The target is the arsenical resistance operon trans-acting repressor ArsD, from Lactococcus.

Target sequence: MKIELLEEDIPEFSNEMMILTQVFATFKCGEDLQMARYNFKNQPEIFQNYPQVTQMLEKKDVLPLTLVDGEITLIGDYPTVEDLTEITGLSFQNLGCEEDCQDCSCQ

Starting minibinder: SNKEEMKIILEEIKNAKTKEEFLKVVEEFEKLFEKIIKELPSEKIEKNYELLKNYIKEAMKSGSKIALLAAKEVMKLFILWLLKQ

Co-folded model of the target and the binder:
Amino acid sequence: MKIELLEEDIPEFSNEMMILTQVFATFKCGEDLQMARYNFKNQPEIFQNYPQVTQMLEKKDVLPLTLVDGEITLIGDYPTVEDLTEITGLSFQNLGCEEDCQDCSCQ
Amino acid sequence: SNKEEMKIILEEIKNAKTKEEFLKVVEEFEKLFEKIIKELPSEKIEKNYELLKNYIKEAMKSGSKIALLAAKEVMKLFILWLLKQ
């Protein structure tokens, strides 16, 4: 399973955005789950790999988008931790429990 | 300029491999931030900086590699956001 977050620009800074950033930065599973975050202002060339998204952007502002295995799942809003839990079936951990954590297999 | 110094801080965050190296960068940024807020006073920017400081403080209590990775990315997010203000 591959989850891709496509965003337009740097989002507003907030508690919610810090937690989302933590999840995308720290949750790397081997071959079973891949998470990636791409920014159109910083990495516009990567968006050329998503022609469906490029066509949508010509018509209206649709970012941010969440893709699950290449399929658009969320439009216009950042995913919540609850959204990600529902999509993956995984719990996303608080940073304070790292030393003996089986759910942190991607470390 | 302050923007150039922030870009230097971003590179230093990328290169910090240990908690100690990262905390040195956090201290450098604190001094830079005092200059920035003096030139561009904003309650929103100060509030968001307090959120960042509290996050880093809590993350560094564990000192784990995962906590360090998260703190680095969150600090980069703040600096990138600040560059747009």
């Amino acid at each position: 399973m591959k989850i891709e977050l496509l965003e337009e620009d740097i989002p507003e800074f907030s508690n919610e955005m810090m937690i989302l950033t933590q999840v995308f930065a720290t949750f790397k599973c081997g071959e079973d789950l891949q998470m990636a975050r791409y920014n159109f202002k910083n990495q516009p060339e990567i968006f050329q790999n998503y022609p469906q998204v490029t066509q949508m952007l010509e018509k209206k502002d649709v970012l941010p988008l969440t893709l699950v295995d290449g399929e658009i799942t969320l439009i216009g809003d950042y995913p919540t931790v609850e959204d990600l839990t529902e999509i993956t079936g995984l719990s996303f951990q608080n940073l304070g429990c790292e030393e003996d954590c089986q759910d942190c297999s991607c470390q | 300029s302050n923007k150039e110094e922030m870009k230097i801080i971003l590179e230093e965050i990328k290169n910090a491999k240990t908690k100690e190296e990262f905390l040195k960068v956090v201290e450098e940024f604190e001094k830079l931030f005092e200059k920035i807020i003096k030139e561009l006073p904003s309650e929103k920017i100060e509030k968001n900086y307090e959120l960042l400081k509290n996050y880093i403080k809590e993350a560094m209590k564990s000192g784990s590699k995962i906590a360090l990775l998260a703190a680095k990315e969150v600090m980069k997010l703040f600096i990138l956001w600040l560059l747009k203000q």

All structures and changes in binding described here are computed predictions, not measurements.

The first design puts glutamine in place of the binder's Tyr55, tyrosine in place of Val74 and arginine in place of Leu80. On the target, Tyr55 touches Met18 and hydrogen-bonds to Gln22, Val74 meets Phe13, Met18 and Thr21, and Leu80 rests on Ile10. Predicted binding drops, so the starting sequence remains the parent, the best design so far. Tyr74 takes over the hydrogen bond but leaves Phe13 and Thr21, suggesting that a large ring fits poorly here, though the other swaps may share the cost.

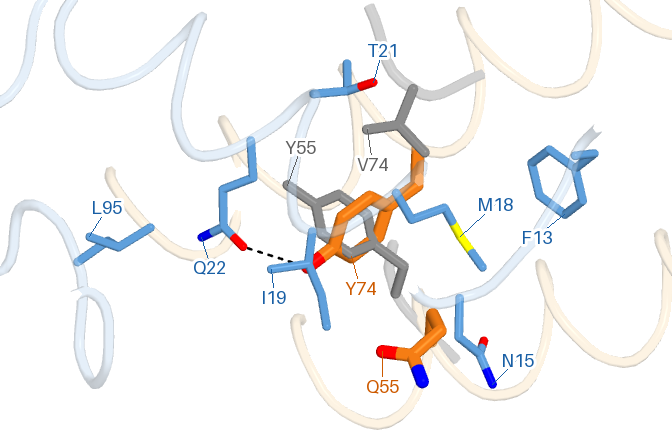
Tyrosine for Val74 and glutamine for Tyr55 near target Phe13, Met18 and Gln22, with old side chains gray, new ones orange and target residues blue. The close-ups each come from a single predicted structure, whose polar contacts are dashed; some don't hold up in repeat predictions, and the text doesn't count them.

Next come glutamine in place of Lys44, which forms a salt bridge with target Glu12, isoleucine in place of Leu52, which grazes target Phe13 and Met18, and lysine in place of Ala59, which grazes target Leu95. The model marks this as probably looser than the parent. Lys59 hydrogen-bonds to the Leu95 backbone, perhaps too little to offset losing the salt bridge and some packing elsewhere.

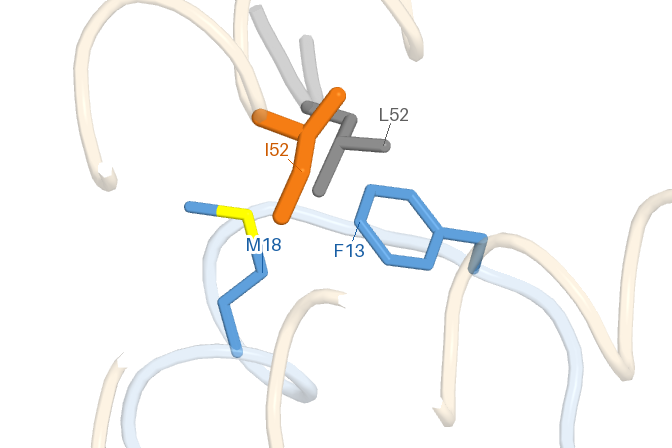
Isoleucine for Leu52 beside target Phe13 and Met18.

Alanine goes in place of Asn48, tryptophan in place of Leu52 and lysine in place of Leu69. Asn48 and Leu52 border target Phe13, while Leu69 lies against target Thr26. The complex is predicted to form about as readily, and the parent stays. Ala48 and Trp52 touch Phe13, and Lys69 hydrogen-bonds to the backbone of target Ala25, but binder Val74 leaves Phe13, so gains and losses may cancel.

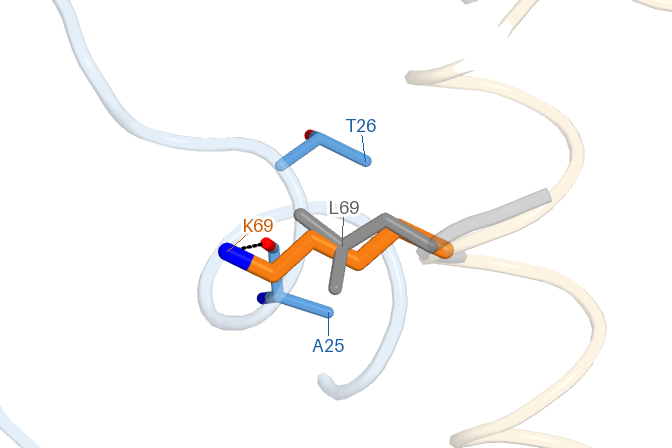
Lysine for Leu69 beside target Ala25 and Thr26.

Alanine is tried in place of Glu73, which rests on target Ala25. Binding rises, per the model, and this design becomes the parent. Ala73 only brushes target Thr21 and Ala25, while binder Tyr55 and Glu58 reach target Gly96. Removing a charge beside a nonpolar surface may help in this setting, or the gain may come from the shifted contacts.

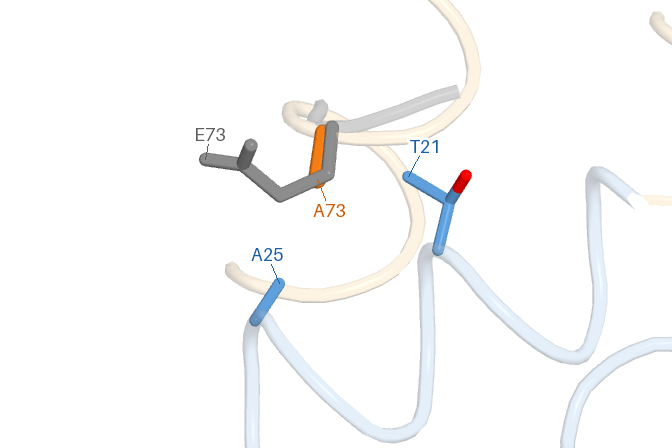
Alanine for Glu73 beside target Thr21 and Ala25.

Isoleucine in place of Leu69, now skimming target Thr26, comes with glutamine in place of Ala70, which touches target Gln22. The modelled complex is probably tighter than the parent's, and both swaps are kept. Ile69 sits against target Ala25 and Cys104, and Gln70 retains Gln22 while hydrogen-bonding to Thr26. Nonpolar packing and an amide paired with a hydroxyl could each contribute.

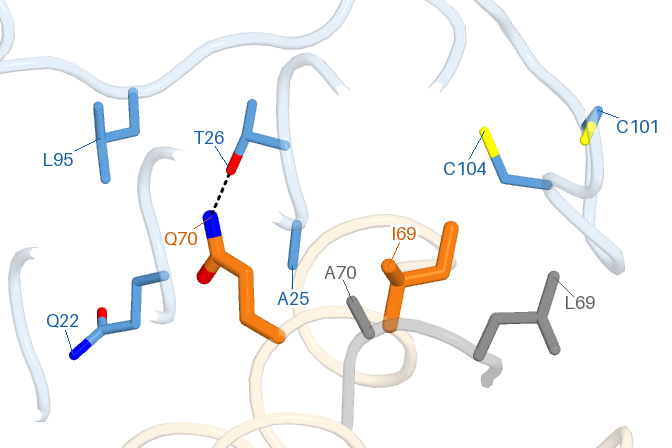
Glutamine for Ala70 and isoleucine for Leu69 near target Gln22, Ala25, Thr26 and Cys104.

With glutamine in place of Leu80, which leans on target Ile10, the complex is expected to form about as readily, and leucine stays. Gln80 also touches Ile10, presumably using its methylene groups to stand in for leucine.

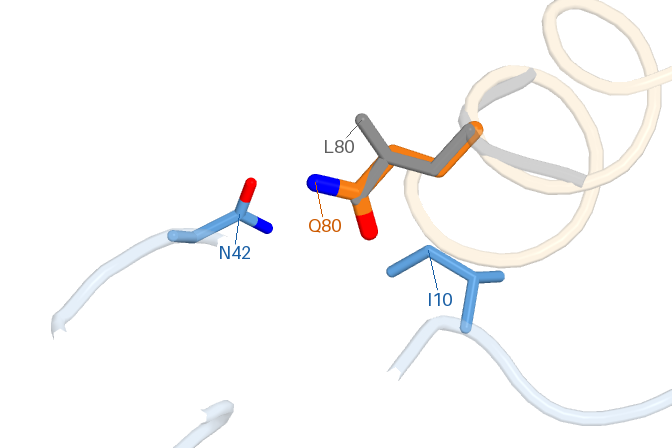
Glutamine for Leu80 near target Ile10 and Asn42.

Serine is tried in place of Leu51, which contacts target Asn15, along with asparagine in place of Ala73, which brushes target Thr21 and Ala25. Predicted binding drops sharply. Ser51 scarcely reaches the target, and Asn73 meets Ala25 as binder Ile69 loses it. Binder Tyr55 also leaves target Met18. Thinner nonpolar packing is a likely cause, but it cannot be assigned to either swap.

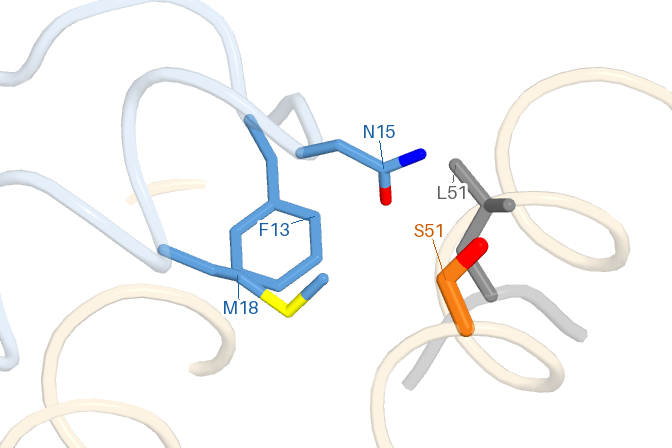
Serine for Leu51 near target Phe13, Asn15 and Met18.

Valine goes in place of the binder's Thr18, a loop residue without a steady partner, glutamate in place of Leu52, at the edge of target Phe13, and alanine in place of Val74, which meets target Phe13, Met18 and Thr21. The design is predicted to be far looser than the parent. It cannot be placed reliably on the target, so its contacts are unknown. Adding a charge while shrinking a side chain plausibly spoils this hydrophobic patch.

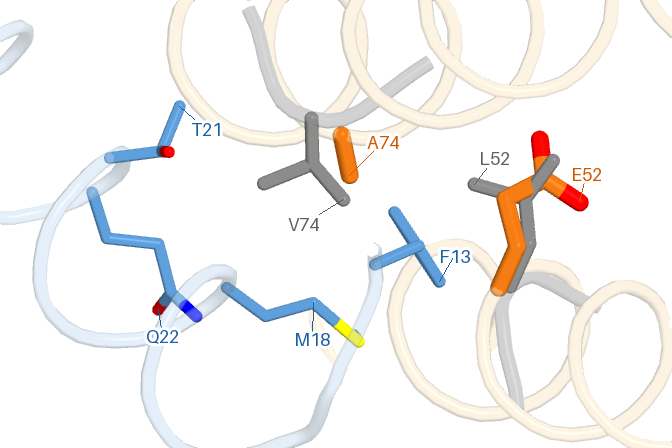
Alanine for Val74 and glutamate for Leu52, laid onto the parent's pose near target Phe13, Met18 and Thr21.

Glutamate returns in place of Ala73, which lightly touches target Thr21 and Ala25. The modelled complex forms about as readily, and alanine is retained. Glu73 again rests on Ala25, so alanine's earlier advantage seems to depend on its surroundings, which now include binder Ile69 and Gln70.

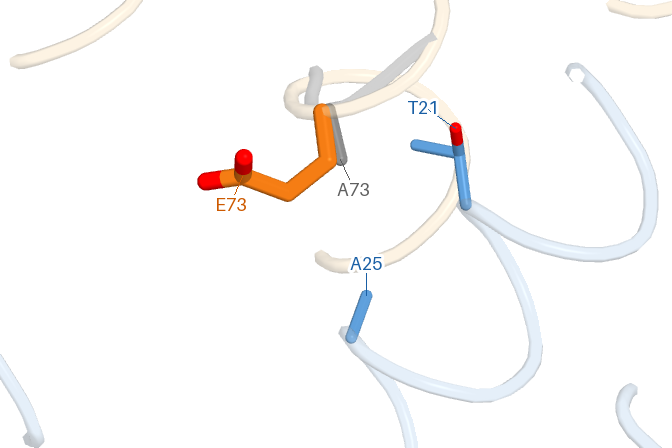
Glutamate for Ala73 beside target Thr21 and Ala25.

Lysine is tried in place of Ile69, which lies against target Ala25 and Cys104. Binding falls steeply, per the model. Lys69 only grazes Ala25, suggesting that a flexible, charged chain cannot supply isoleucine's compact packing. The earlier design that tolerated lysine here gave up leucine instead, and carried other swaps.

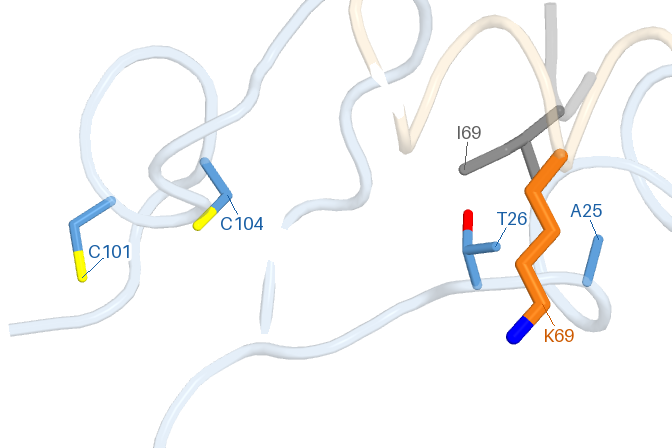
Lysine for Ile69 near target Ala25, Thr26 and Cys104.

Isoleucine goes in place of the binder's Val25, on the second helix and clear of the target. In predicted binding it is probably indistinguishable from the parent, and it is not kept. Ile25 makes no steady contact either, which likely explains the tie.

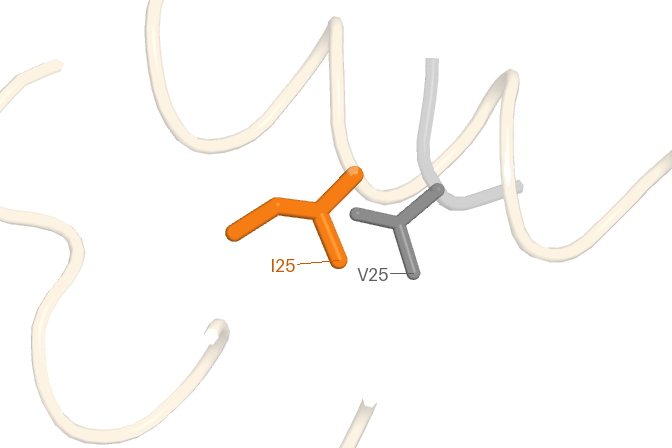
Isoleucine for Val25, with no target residue close enough to draw.

The next design has isoleucine in place of the binder's Leu10, glutamine in place of Ser62 and threonine in place of Ser64. None of the old residues holds a steady target contact. The complex is predicted to form more readily, and all three swaps pass into the parent. Gln62 just reaches target Gly96, while binder Leu51 gains target Met18 and binder Ile66 gains target Thr26. The benefit may be an indirect settling of the helices, and the contacts single out no swap.

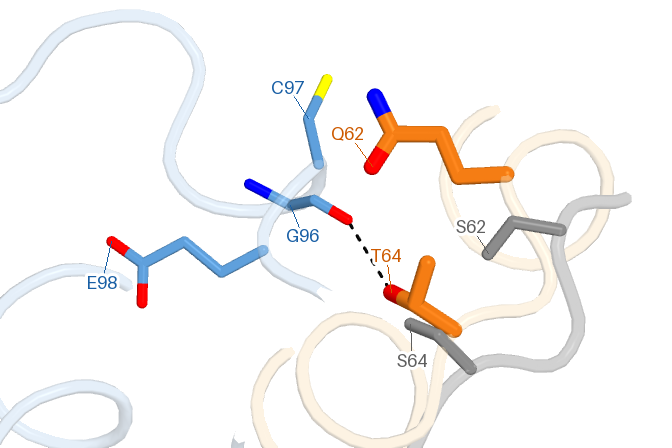
Threonine for Ser64 and glutamine for Ser62 near target Gly96, Cys97 and Glu98.

Methionine is tried in place of Leu51, which spans target Asn15 and Met18. Computed binding holds steady, and leucine stays. Met51 contacts target Phe13 and Ser14 instead, apparently an even trade for a similarly nonpolar chain.

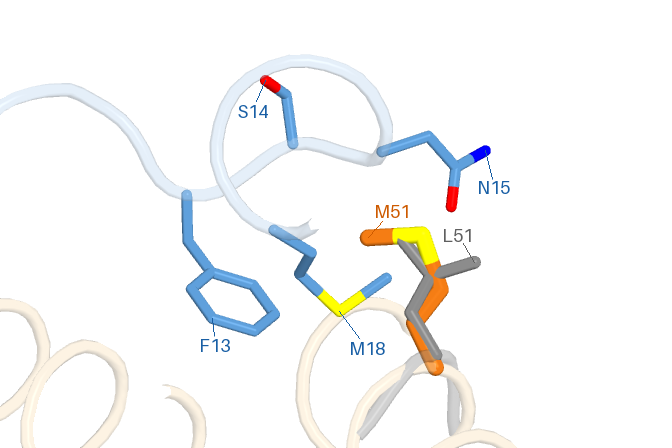
Methionine for Leu51 near target Phe13, Ser14, Asn15 and Met18.

Leucine goes in place of Thr64, which has no steady partner, tyrosine in place of Ile66, which touches target Thr26, and isoleucine in place of Lys84, which touches target Ile10 and forms a salt bridge with target Asp9. The model rates this as probably looser than the parent. Tyr66 keeps Thr26 and Ile84 keeps Ile10, but the salt bridge goes, as does binder Leu51's contact with target Met18. Either loss could matter.

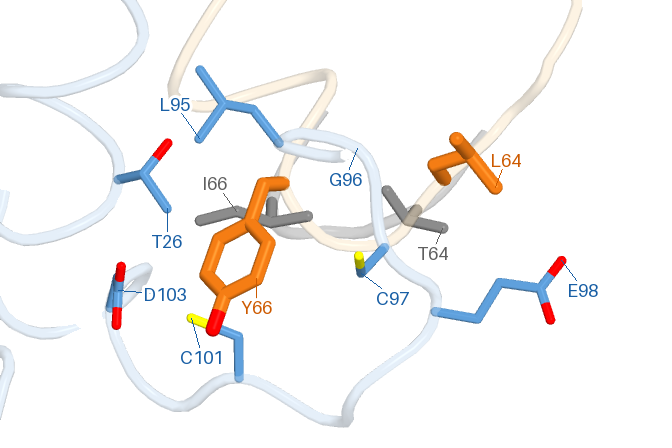
Tyrosine for Ile66 and leucine for Thr64 near target Thr26, Leu95 and Cys97.

Alanine in place of Gln62 accompanies leucine in place of Ile66 and alanine in place of Gln70. On the target, Gln62 grazes Gly96, Ile66 meets Thr26, and Gln70 hydrogen-bonds to Gln22, Thr26 and the Leu95 backbone. The modelled complex forms less readily. Both alanines touch Leu95 and Leu66 adds target Glu99, but this packing probably cannot replace the amide's hydrogen bonds.

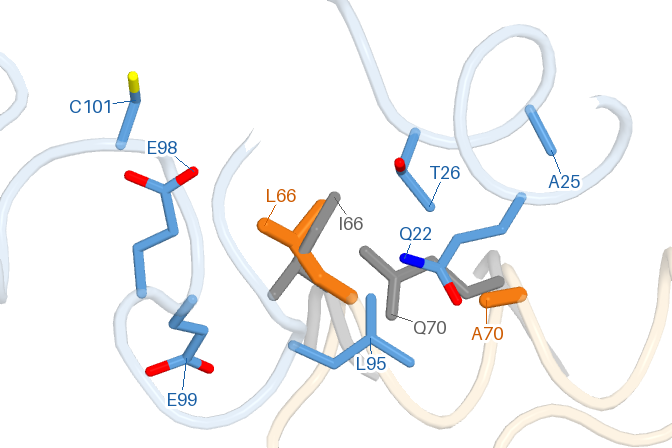
Leucine for Ile66 and alanine for Gln70 near target Gln22, Thr26, Leu95 and Glu99.

Phenylalanine is tried in place of Tyr55, valine in place of Ile66 and serine in place of Ala73. The old residues respectively touch target Met18 and Gln22, meet target Thr26, and skim target Thr21 and Ala25. Predicted binding drops. Phe55 keeps the ring contacts but lacks the hydroxyl that bonds to Gln22, and Val66 and Ser73 make only glancing contacts. The missing bond and the shorter chain at 66 are both plausible causes.

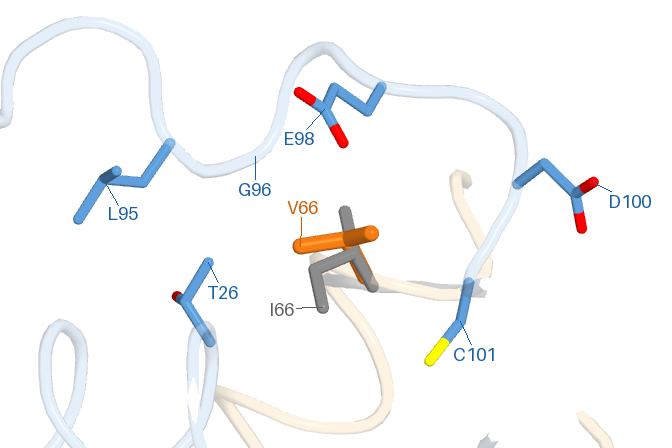
Valine for Ile66 near target Thr26, Leu95, Glu98 and Asp100.

Arginine goes in place of Lys44, the partner of target Glu12, leucine in place of Gln62, next to target Gly96, and histidine in place of Lys65, which has no steady contact. The design is expected to be much looser than the parent. Arg44 keeps the salt bridge, Leu62 reaches target Leu95 and His65 stays free, so the contacts do not explain the fall.

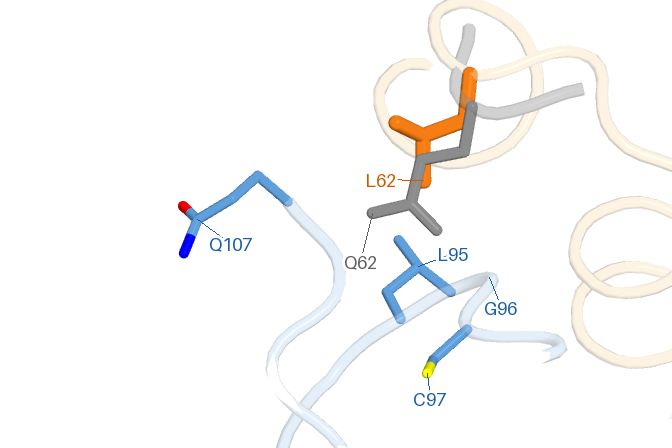
Leucine for Gln62 near target Leu95, Gly96 and Cys97.

With isoleucine in place of Leu80, which rests on target Ile10, the complex is predicted to form less readily. Ile80 keeps that contact, but binder Val74 loses target Phe13. Since glutamine is tolerated here, branching close to the helix backbone may matter more than polarity.

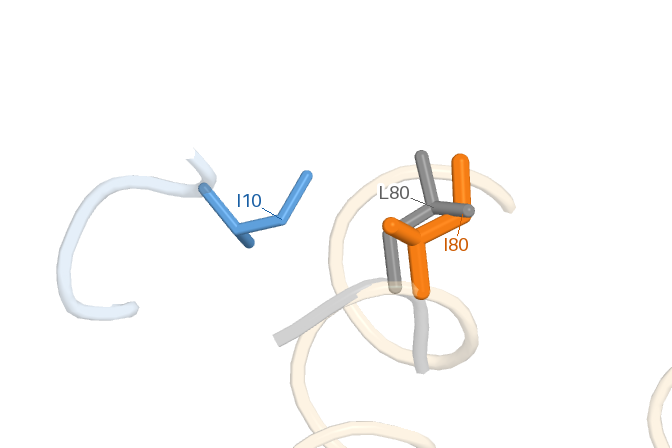
Isoleucine for Leu80 beside target Ile10.

Leucine is tried in place of Lys44, paired with target Glu12, along with tyrosine in place of Lys65, which lacks a steady partner. Binding holds steady, per the model, and the parent stands. The salt bridge disappears, while Tyr65 meets target Cys101 and Gln102 and binder Thr64 meets target Cys97. The new packing may compensate, or the bridge may be worth little.

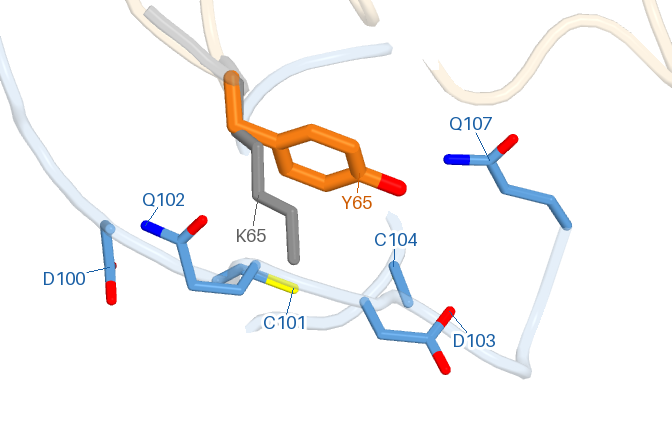
Tyrosine for Lys65 near target Cys101 and Gln102.

The best design overall carries Ile10, Gln62, Thr64, Ile69, Gln70 and Ala73. It is predicted to bind far better than the starting minibinder, and its interface is modelled with confidence.

Final sequence: SNKEEMKIIIEEIKNAKTKEEFLKVVEEFEKLFEKIIKELPSEKIEKNYELLKNYIKEAMKQGTKIALIQAKAVMKLFILWLLKQ

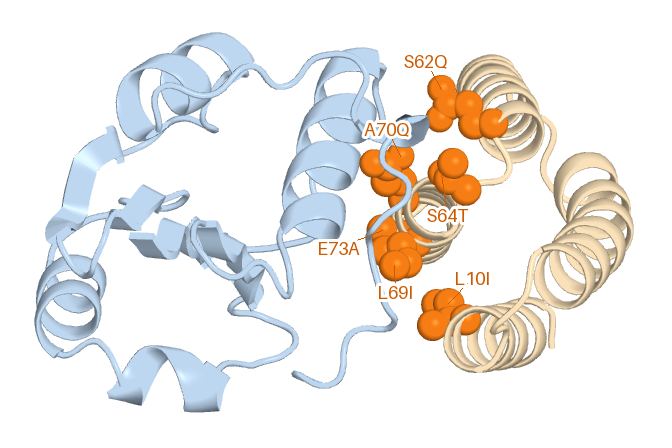
The final complex, with the target pale blue, the binder pale orange and side chains that differ from the start as orange spheres.

The predictions favor a binder whose third and fourth helices cover the target's Phe13, Met17 and Met18 with nonpolar and aromatic side chains, here Leu51, Tyr55, Val74, Leu77, Phe78 and Trp81. They favor compact, nonpolar Ile69 against target Ala25, and leucine or glutamine at binder position 80 against target Ile10. Grouped swaps also suggest keeping Ile66 on target Thr26, the hydrogen bonds of Tyr55 and Gln70 around target Gln22, and the positive charge of Lys84 beside target Asp9. Binder position 51 accepts methionine, and position 73 accepts alanine or glutamate once Ile69 and Gln70 are present.

The clearest things to avoid in the binder are lysine in place of Ile69 and isoleucine in place of Leu80, each tested alone. With less certainty, because they come with other swaps, the predictions also disfavor serine at 51, glutamate at 52, and a much larger or smaller side chain in place of Val74.